# Editing a nanobody against a Thioalkalivibrio cupin

The target is a cupin type-2 domain-containing protein from Thioalkalivibrio.

Target sequence: MATRHARPGEVVDLATWGDELPGAHSKTIAKQTHMELARIVLRAGESWEAHRVDGPLVFQCLSGRFRFRVGSEDRLLTAGQLLYLQGGEVHAVHAQTDATALLTILFT

Starting nanobody, numbered sequentially along the chain: QVQLVESGGGLVQAGGSLRLSCAASGSISDDDEIGWYRQAPGKQRELVAAIMVAGIKKYADSVKGRFTLSRDNAKNTVYLQMNSLKPEDTAVYYCNVHEDSDYWGQGTQVTVSS

A model of the two together, with the target as the first chain:
Amino acid sequence: MATRHARPGEVVDLATWGDELPGAHSKTIAKQTHMELARIVLRAGESWEAHRVDGPLVFQCLSGRFRFRVGSEDRLLTAGQLLYLQGGEVHAVHAQTDATALLTILFT
Amino acid sequence: QVQLVESGGGLVQAGGSLRLSCAASGSISDDDEIGWYRQAPGKQRELVAAIMVAGIKKYADSVKGRFTLSRDNAKNTVYLQMNSLKPEDTAVYYCNVHEDSDYWGQGTQVTVSS
Repeated sequence: MATRHARPGEVVDLATWGDELPGAHSKTIAKQTHMELARIVLRAGESWEAHRVDGPLVFQCLSGRFRFRVGSEDRLLTAGQLLYLQGGEVHAVHAQTDATALLTILFT
Repeated sequence: QVQLVESGGGLVQAGGSLRLSCAASGSISDDDEIGWYRQAPGKQRELVAAIMVAGIKKYADSVKGRFTLSRDNAKNTVYLQMNSLKPEDTAVYYCNVHEDSDYWGQGTQVTVSS
């Protein structure tokens, strides 16, 4: 039924996520009291609706290319690049290509 | 196993609105991706909108600003509010839940006349 979460200490291999794109979907990797990890998959021409989360987040591009908007500024993220936000910052994301990312959300 | 039943499709004039419903007959986790795809004749099935991890909503560029996805957990139902409809929105709309496997509804026809 539900997607299996990784357990504490379990190794999660990020290196293959780009190669999995034809069948890949976004999924929760781990959800704990203080932290959530998620795989993000967007196809070219898909966008996250502008939103905010209460805690800080890290968005790490693993494959492809995202346009990431914070406030009125856009910036490009490609594989190997990341950014972080404080809690409460409104952001939106657009995939310029099929793309994958690791999202980490912290709850403080 | 999850069964998905779509409803709300139909014929509407351009500029009009429709609201699609997808009722699920099993547990849908907040961790699962649930949403709508569509397929027009001769075209590949494409994403319309989905609620993904952390409750984040994603939309195809072609519908952003016109379609709104929402979820009623008490009814185990996801809705697609489709406003400012255009003839190019004509397609069969499918509800989808992705966990370890994909589950699909049977589809509901939306036809937008000019």

All structures and binding effects here are computed, and would take experiments to confirm.

## Round 1: V53→A + D102→A

The binder's V53, in CDR2, rests against target S26, K27, T28 and A38, while its D102, in CDR3, only grazes target H25. Put simply, this pair is predicted to make the binder stick much less tightly.

The variant finds no reliable docking position. Alanine probably leaves too little side chain to fill valine's spot, though D102→A may contribute. The starting sequence remains the working design.

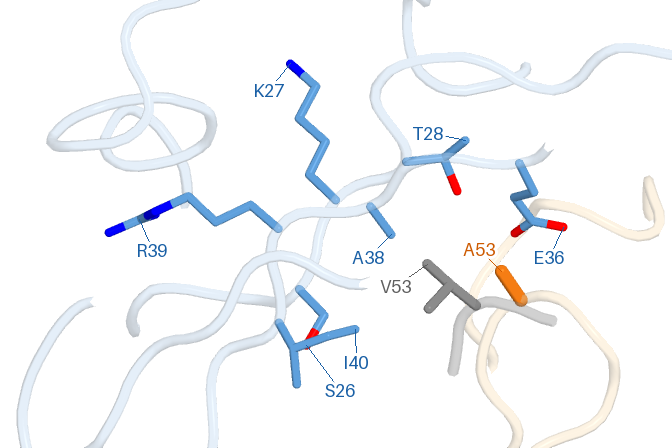
V53→A with target S26, K27, T28, E36, A38, R39 and I40, showing the old side chain in gray, the new one in orange and target residues in blue. The close-ups each come from a single predicted structure, whose polar contacts are dashed; only those that persist from model to model count as bonds in the text.

## Round 2: V53→L + H98→Y

Binder V53 again starts against target S26, K27, T28 and A38, and H98 in CDR3 leans on target H25 and hydrogen-bonds to it. The model suggests that these edits leave affinity higher than before.

L53 trades target T28 for I40, which binder M52 stops touching. Y98 stays against target H25 without the hydrogen bond. Leucine's longer reach into a hydrophobic patch and tyrosine's broader ring could each help. Both edits enter the working design.

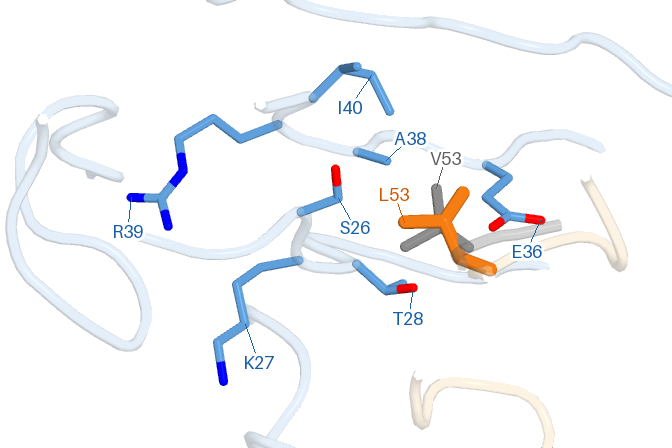
V53→L among target S26, K27, T28, E36, A38, R39 and I40.

## Round 3: D31→F + K58→A

Binder D31, in CDR1, hydrogen-bonds to target H5, touches T28 and forms a salt bridge with K31. Binder K58, in CDR2, now only skims target V41, L42, E46, S47 and W48. The thing to know about this pair is that it strengthens the predicted interaction.

Neither new side chain does much directly: F31 brushes target T3, and A58 brushes S47 and W48. However, binder D32 now lies against target K27 and hydrogen-bonds to both the backbone and side chain of T28. That grip plausibly outweighs the losses, which include binder M52's packing with target W48 and binder E99's bond to the target M1 backbone. Both edits are carried forward.

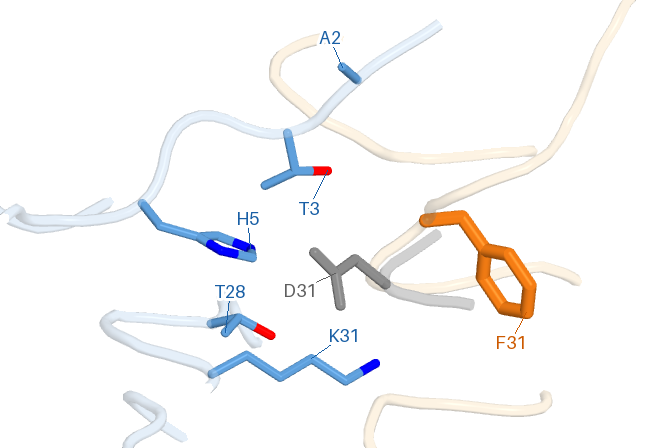
D31→F beside target A2, T3, H5, T28 and K31.

## Round 4: F31→E + I34→M

Binder F31 has only its light touch on target T3, and I34, also in CDR1, has no lasting target contact. The prediction for the two edits: a much worse binder.

E31 forms a salt bridge with target K31, and M34 stays off the interface. Binder Y37 picks up target H25 and binder Y98 picks up L21, but D32 lets go of target K27 and T28. The salt bridge seems a poor exchange for that hold, although I34→M could also disturb the loop from within. Neither edit is kept.

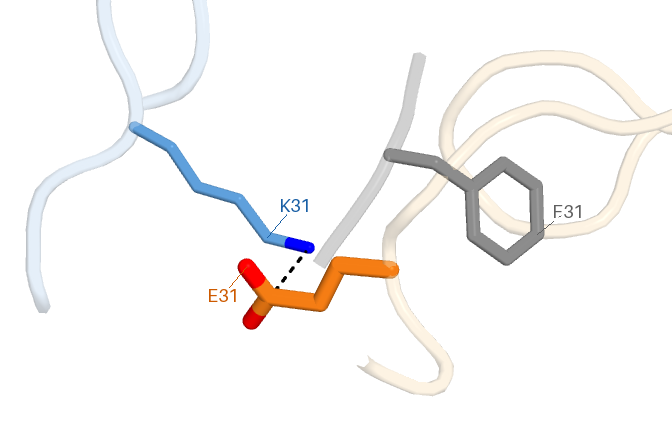
F31→E near target K31, with the old binder laid onto the new pose.

## Round 5: D32→R + A58→F

Binder D32 holds target K27 and T28, while A58 sits lightly by target S47 and W48. With these edits, the binder is expected to bind far less readily.

It docks differently. R32 hydrogen-bonds to target T28 and pairs with E36, but brings its positive charge close to target K31. F58 meets target E46. Reversing a charge among lysines and adding bulk at 58 could each displace the binder. The working design is unchanged.

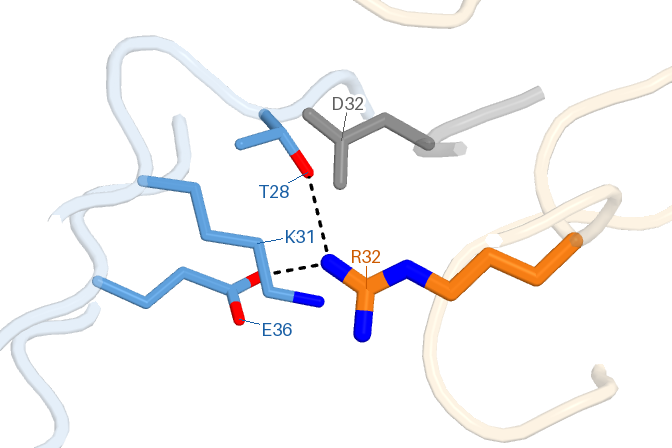
D32→R with target T28, K31 and E36, the old binder superimposed on the new pose.

## Round 6: F31→E + A58→V

Both binder positions are marginal contacts, F31 with target T3 and A58 with target S47 and W48. Put simply, the modelled binder sticks much less tightly after these edits.

The pose shifts, leaving E31 just skimming target K31 and V58 without a steady partner. Binder E33, M52 and L53 gain contacts with target T28, S26 and W48 respectively, yet D32 again loses its hold. Two variants with E31 now share that loss, which casts suspicion on glutamate without isolating it. Both edits are dropped.

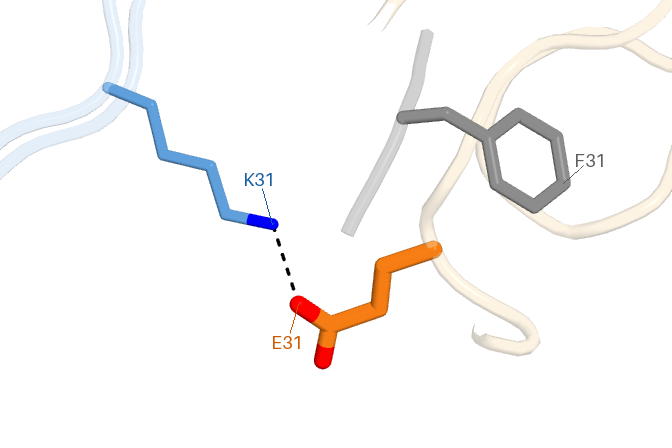
F31→E and target K31, with the old binder overlaid on the new pose.

## Round 7: Y98→I + Y103→W

In CDR3, binder Y98 lies against target H25 and K27, while Y103 makes no consistent contact. The model suggests that this combination lowers affinity.

I98 touches target L21 and H25 but not K27, and W103 finds no partner. Binder Y37 and D102 gain target H25 and P22 respectively, while D32 loses K27 and T28. Tyrosine's ring may help keep target K27 positioned between the binder's loops. The working design stays as it is.

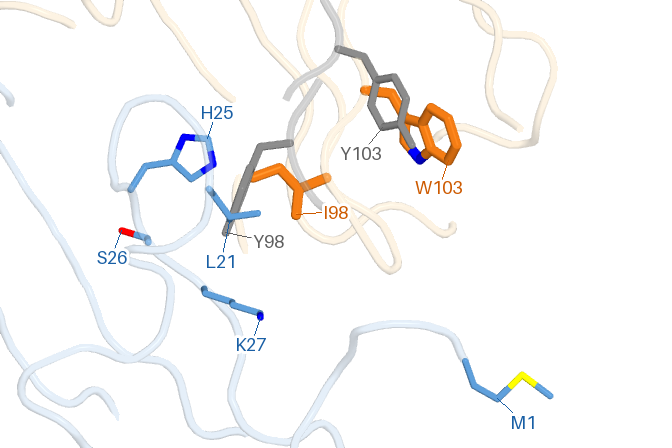
Y98→I + Y103→W with target M1, L21, H25, S26 and K27.

## Round 8: D30→P + N96→D

Binder D30, in CDR1, brushes target M1, T3 and H5, and N96, at the base of CDR3, brushes target H25. The thing to know here is that the computed interaction becomes far weaker.

No dependable binding arrangement emerges, and such faint original contacts don't explain why. Proline might distort CDR1, or the new charge might unsettle CDR3. Neither edit goes forward.

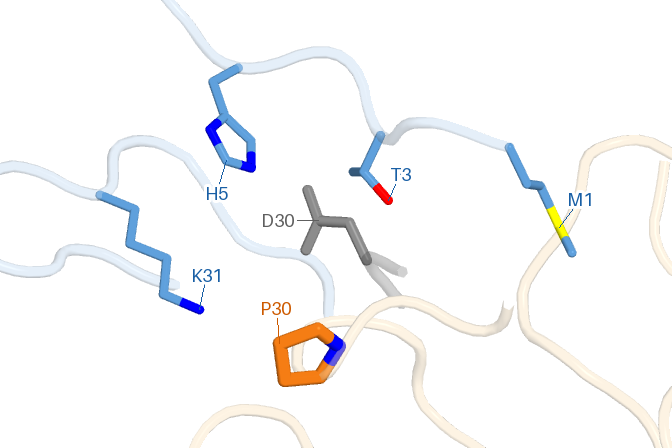
D30→P with target M1, T3, H5 and K31, the variant laid onto the earlier design's pose.

## Round 9: Y98→L + E99→A

Binder Y98 spans target H25 and K27, and its neighbor E99 rests on target A2. The forecast for this pair: a worse binder.

L98 touches target T3, L21 and H25, and A99 makes a backbone hydrogen bond with T3. Binder L53 swaps target I40 for L103, and D102 gains target P22. Meanwhile binder D32 loses target K27 and the T28 backbone. As with isoleucine, an aliphatic residue at 98 misses K27, a likely part of the cost. The edits are set aside.

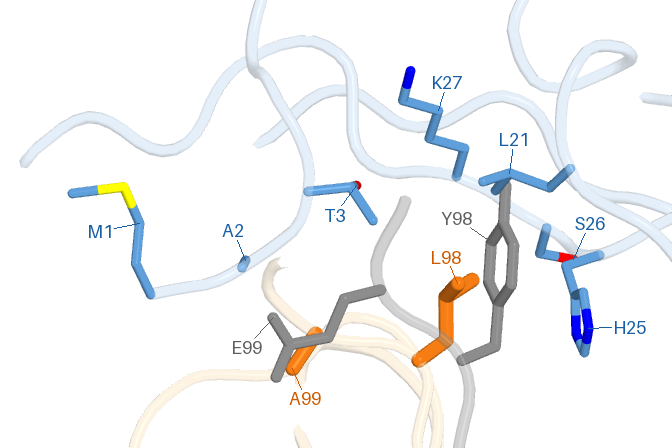
Y98→L + E99→A with target M1, A2, T3, L21, H25, S26 and K27.

## Round 10: D30→T + F31→R

Binder D30 skims target M1, T3 and H5, and F31 skims T3. So edited, the binder is predicted to bind much less readily.

It takes a different pose, with T30 making no steady contact. R31 touches target K31 and F107, hydrogen-bonds to K31 and the backbones of Q32, T33 and M35, and forms a salt bridge with E36. Arginine may be drawing CDR1 toward that acid at the expense of the wider interface. The working design stands.

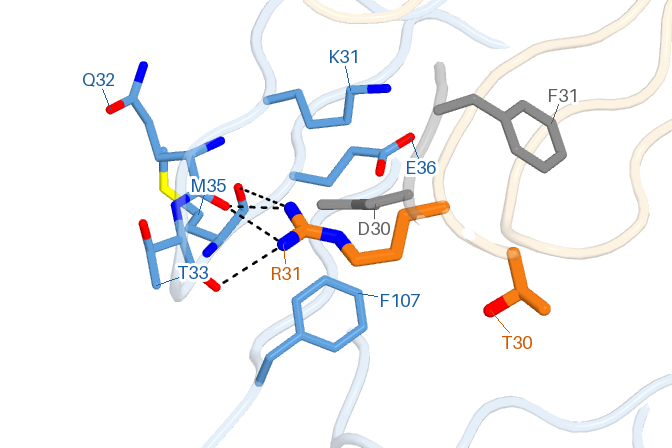
F31→R + D30→T with target K31, Q32, T33, M35, E36 and F107, the old binder laid onto the new pose.

## Round 11: I28→V + Y59→N

Binder I28, in CDR1, has no regular target partner. Y59, in CDR2, shares a backbone hydrogen bond with target S47 and leans on E49. Put simply, the edited binder is expected to stick about as tightly as before.

V28 stays clear of the target. N59 keeps the backbone bond and replaces the packing with a hydrogen bond to target E49. Backbone pairing probably matters more here than the ring. With no clear gain, the edits are not adopted.

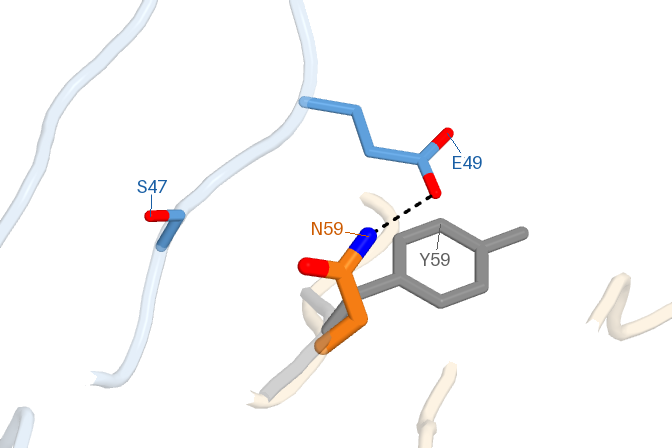
Y59→N beside target S47 and E49.

## Round 12: D30→S + D32→W

Binder D30 lightly meets target M1, T3 and H5, while D32 grips target K27 and T28. The model suggests that these edits leave affinity far lower.

The complex has no trustworthy arrangement. Bulky tryptophan is unlikely to reproduce aspartate's compact hydrogen bonding, though every variant replacing D30 has also fared badly. Both aspartates stay in the working design.

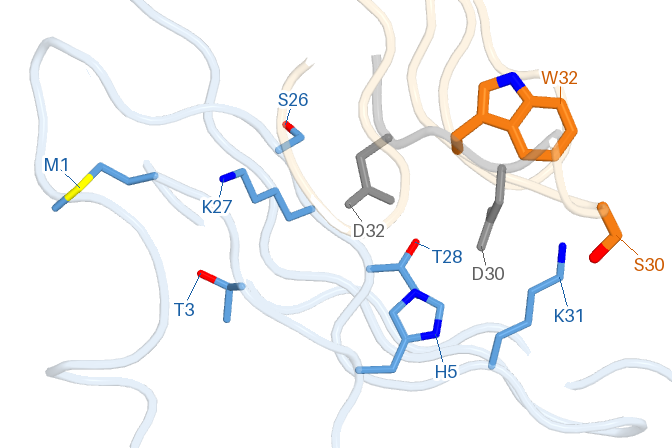
D32→W + D30→S with target M1, T3, H5, S26, K27, T28 and K31.

## Round 13: Y98→R + D102→Y

Binder Y98 contacts target H25 and K27, and D102 now rests against H25 and hydrogen-bonds to it. The thing to know about these edits is that they sharply weaken the predicted interaction.

Both new residues touch target L21 and H25. Y102 keeps a hydrogen bond to H25, and R98 bonds to the target S26 backbone but puts positive charge near target K27. Repulsion is a plausible cause, compounded by the loss of an acid near that lysine. Neither edit is retained.

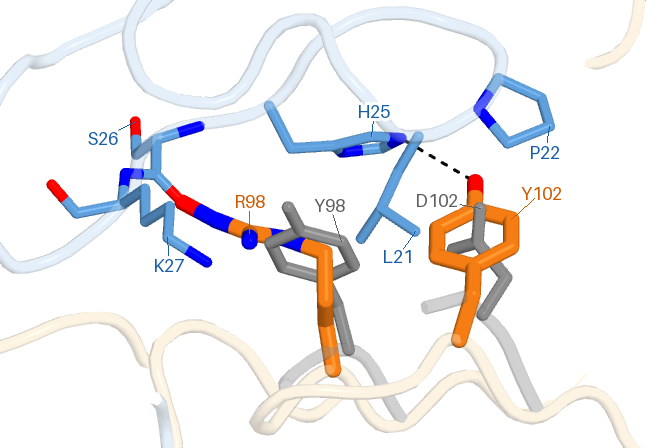
Y98→R + D102→Y with target L21, P22, H25, S26 and K27.

## Round 14: M52→I + E99→P

Binder M52, in CDR2, grazes target S26, L42 and W48, while E99 sits against target A2. The computed result: a much worse binder.

I52 settles against target W48, and P99 and binder D32 both reach target T3. But binder D100 loses its bond to the target R4 backbone and its salt bridge with K27, and D102 loses its bond to target H25. Those losses cluster in CDR3, suggesting that proline bends the loop unfavorably. The working design carries on without these edits.

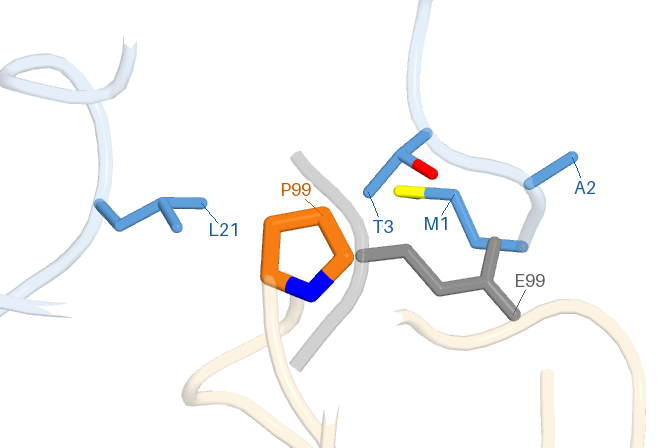
E99→P near target M1, A2, T3 and L21.

## Round 15: I28→V + E99→T

Binder I28 is off the interface, and E99 touches target A2. With this pair, the modelled binder binds about as readily as before.

V28 brushes target M1. T99 lies against M1 and T3 and hydrogen-bonds to T3 through its backbone. Binder D30 gains target A2, and D32 and D100 both bond to target T3. The target's N-terminus may be too mobile for extra contacts to pay off. The edits are not taken up.

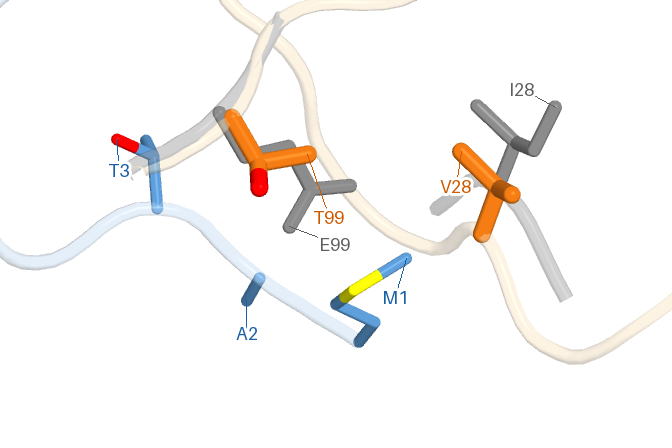
E99→T + I28→V with target M1, A2 and T3.

## Round 16: V97→T + Y103→V

Neither V97 nor Y103, at opposite ends of the binder's CDR3, keeps a contact with the target. Put simply, these edits are predicted to make the binder stick much less tightly.

The replacements make no steady contact either. Binder Y37 gains target H25 and M52 gains W48, but binder D32, L53 and D100 lose their contacts with target K27, I40 and R4 respectively. The effect looks indirect, perhaps through poorer support for the loop. Both edits are discarded.

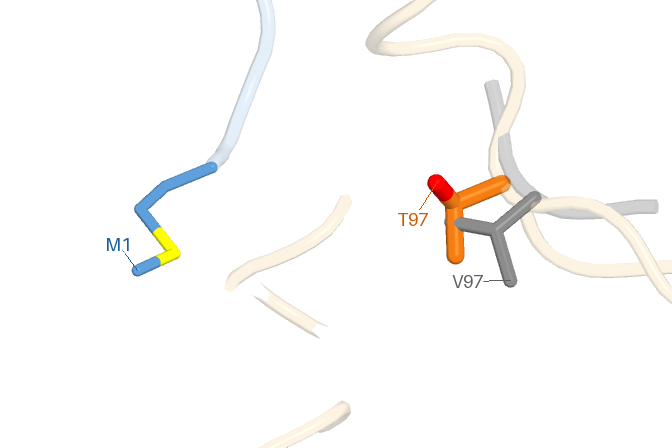
V97→T with target M1.

## Round 17: F31→V + V97→R

Binder F31 just reaches target T3, and V97 has no steady target partner. The model suggests that this pair leaves affinity far lower than before.

No convincing docked structure forms, and the old contacts offer little explanation. If V97 faces inward, a long, charged arginine could disrupt the base of CDR3, though F31→V may share the blame. The working design is unchanged.

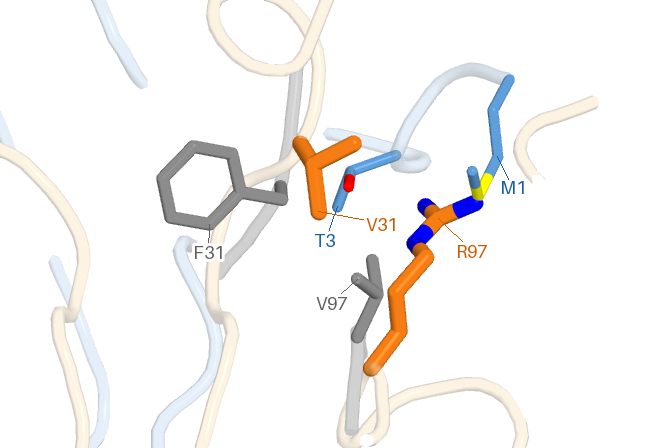
F31→V + V97→R with target M1 and T3, the variant laid onto the earlier design's pose.

## The final design and what the target wants

The best design overall comes from round 3 and carries D31→F + V53→L + K58→A + H98→Y. It is predicted to bind far better than the start, with a confidently modelled interface.

Final sequence: QVQLVESGGGLVQAGGSLRLSCAASGSISDFDEIGWYRQAPGKQRELVAAIMLAGIKAYADSVKGRFTLSRDNAKNTVYLQMNSLKPEDTAVYYCNVYEDSDYWGQGTQVTVSS

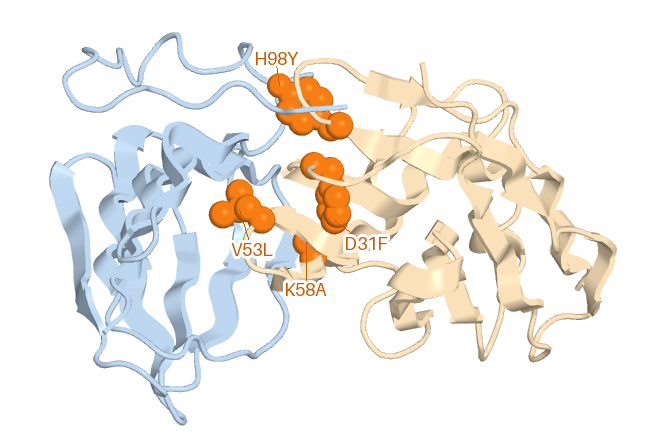
The whole final complex, with the target in pale blue, the binder in pale orange and the side chains that differ from the start as orange spheres.

The predictions favor a binder that surrounds target H25 through T28. That means a small acid at binder 32 to bond with target T28, an aromatic at 98 to span target H25 and K27, and acids at 100 and 102 to engage K27 and H25. Binder E33 adds another hydrogen bond to target H25. At binder 53, leucine suits the patch formed by target S26, A38 and I40.

The other anchor is largely backbone pairing, with binder K57, Y59 and D61 bonding to target E49, S47 and G45. Binder I56 covers target W48 and H51, L47 meets target E46, and D61 also bonds to target S47 and H94. Binder 59 appears to tolerate asparagine, and the favored design pairs phenylalanine at 31 with alanine at 58.

The predictions argue against positive charge near target K27 and K31, proline at binder 30 or 99, and changes to loop supports such as V97. They also show little reward for extra contacts with the target's N-terminus, or for a salt bridge gained at the cost of binder D32's grip. Since every round changes two residues, these preferences for individual positions remain inferences.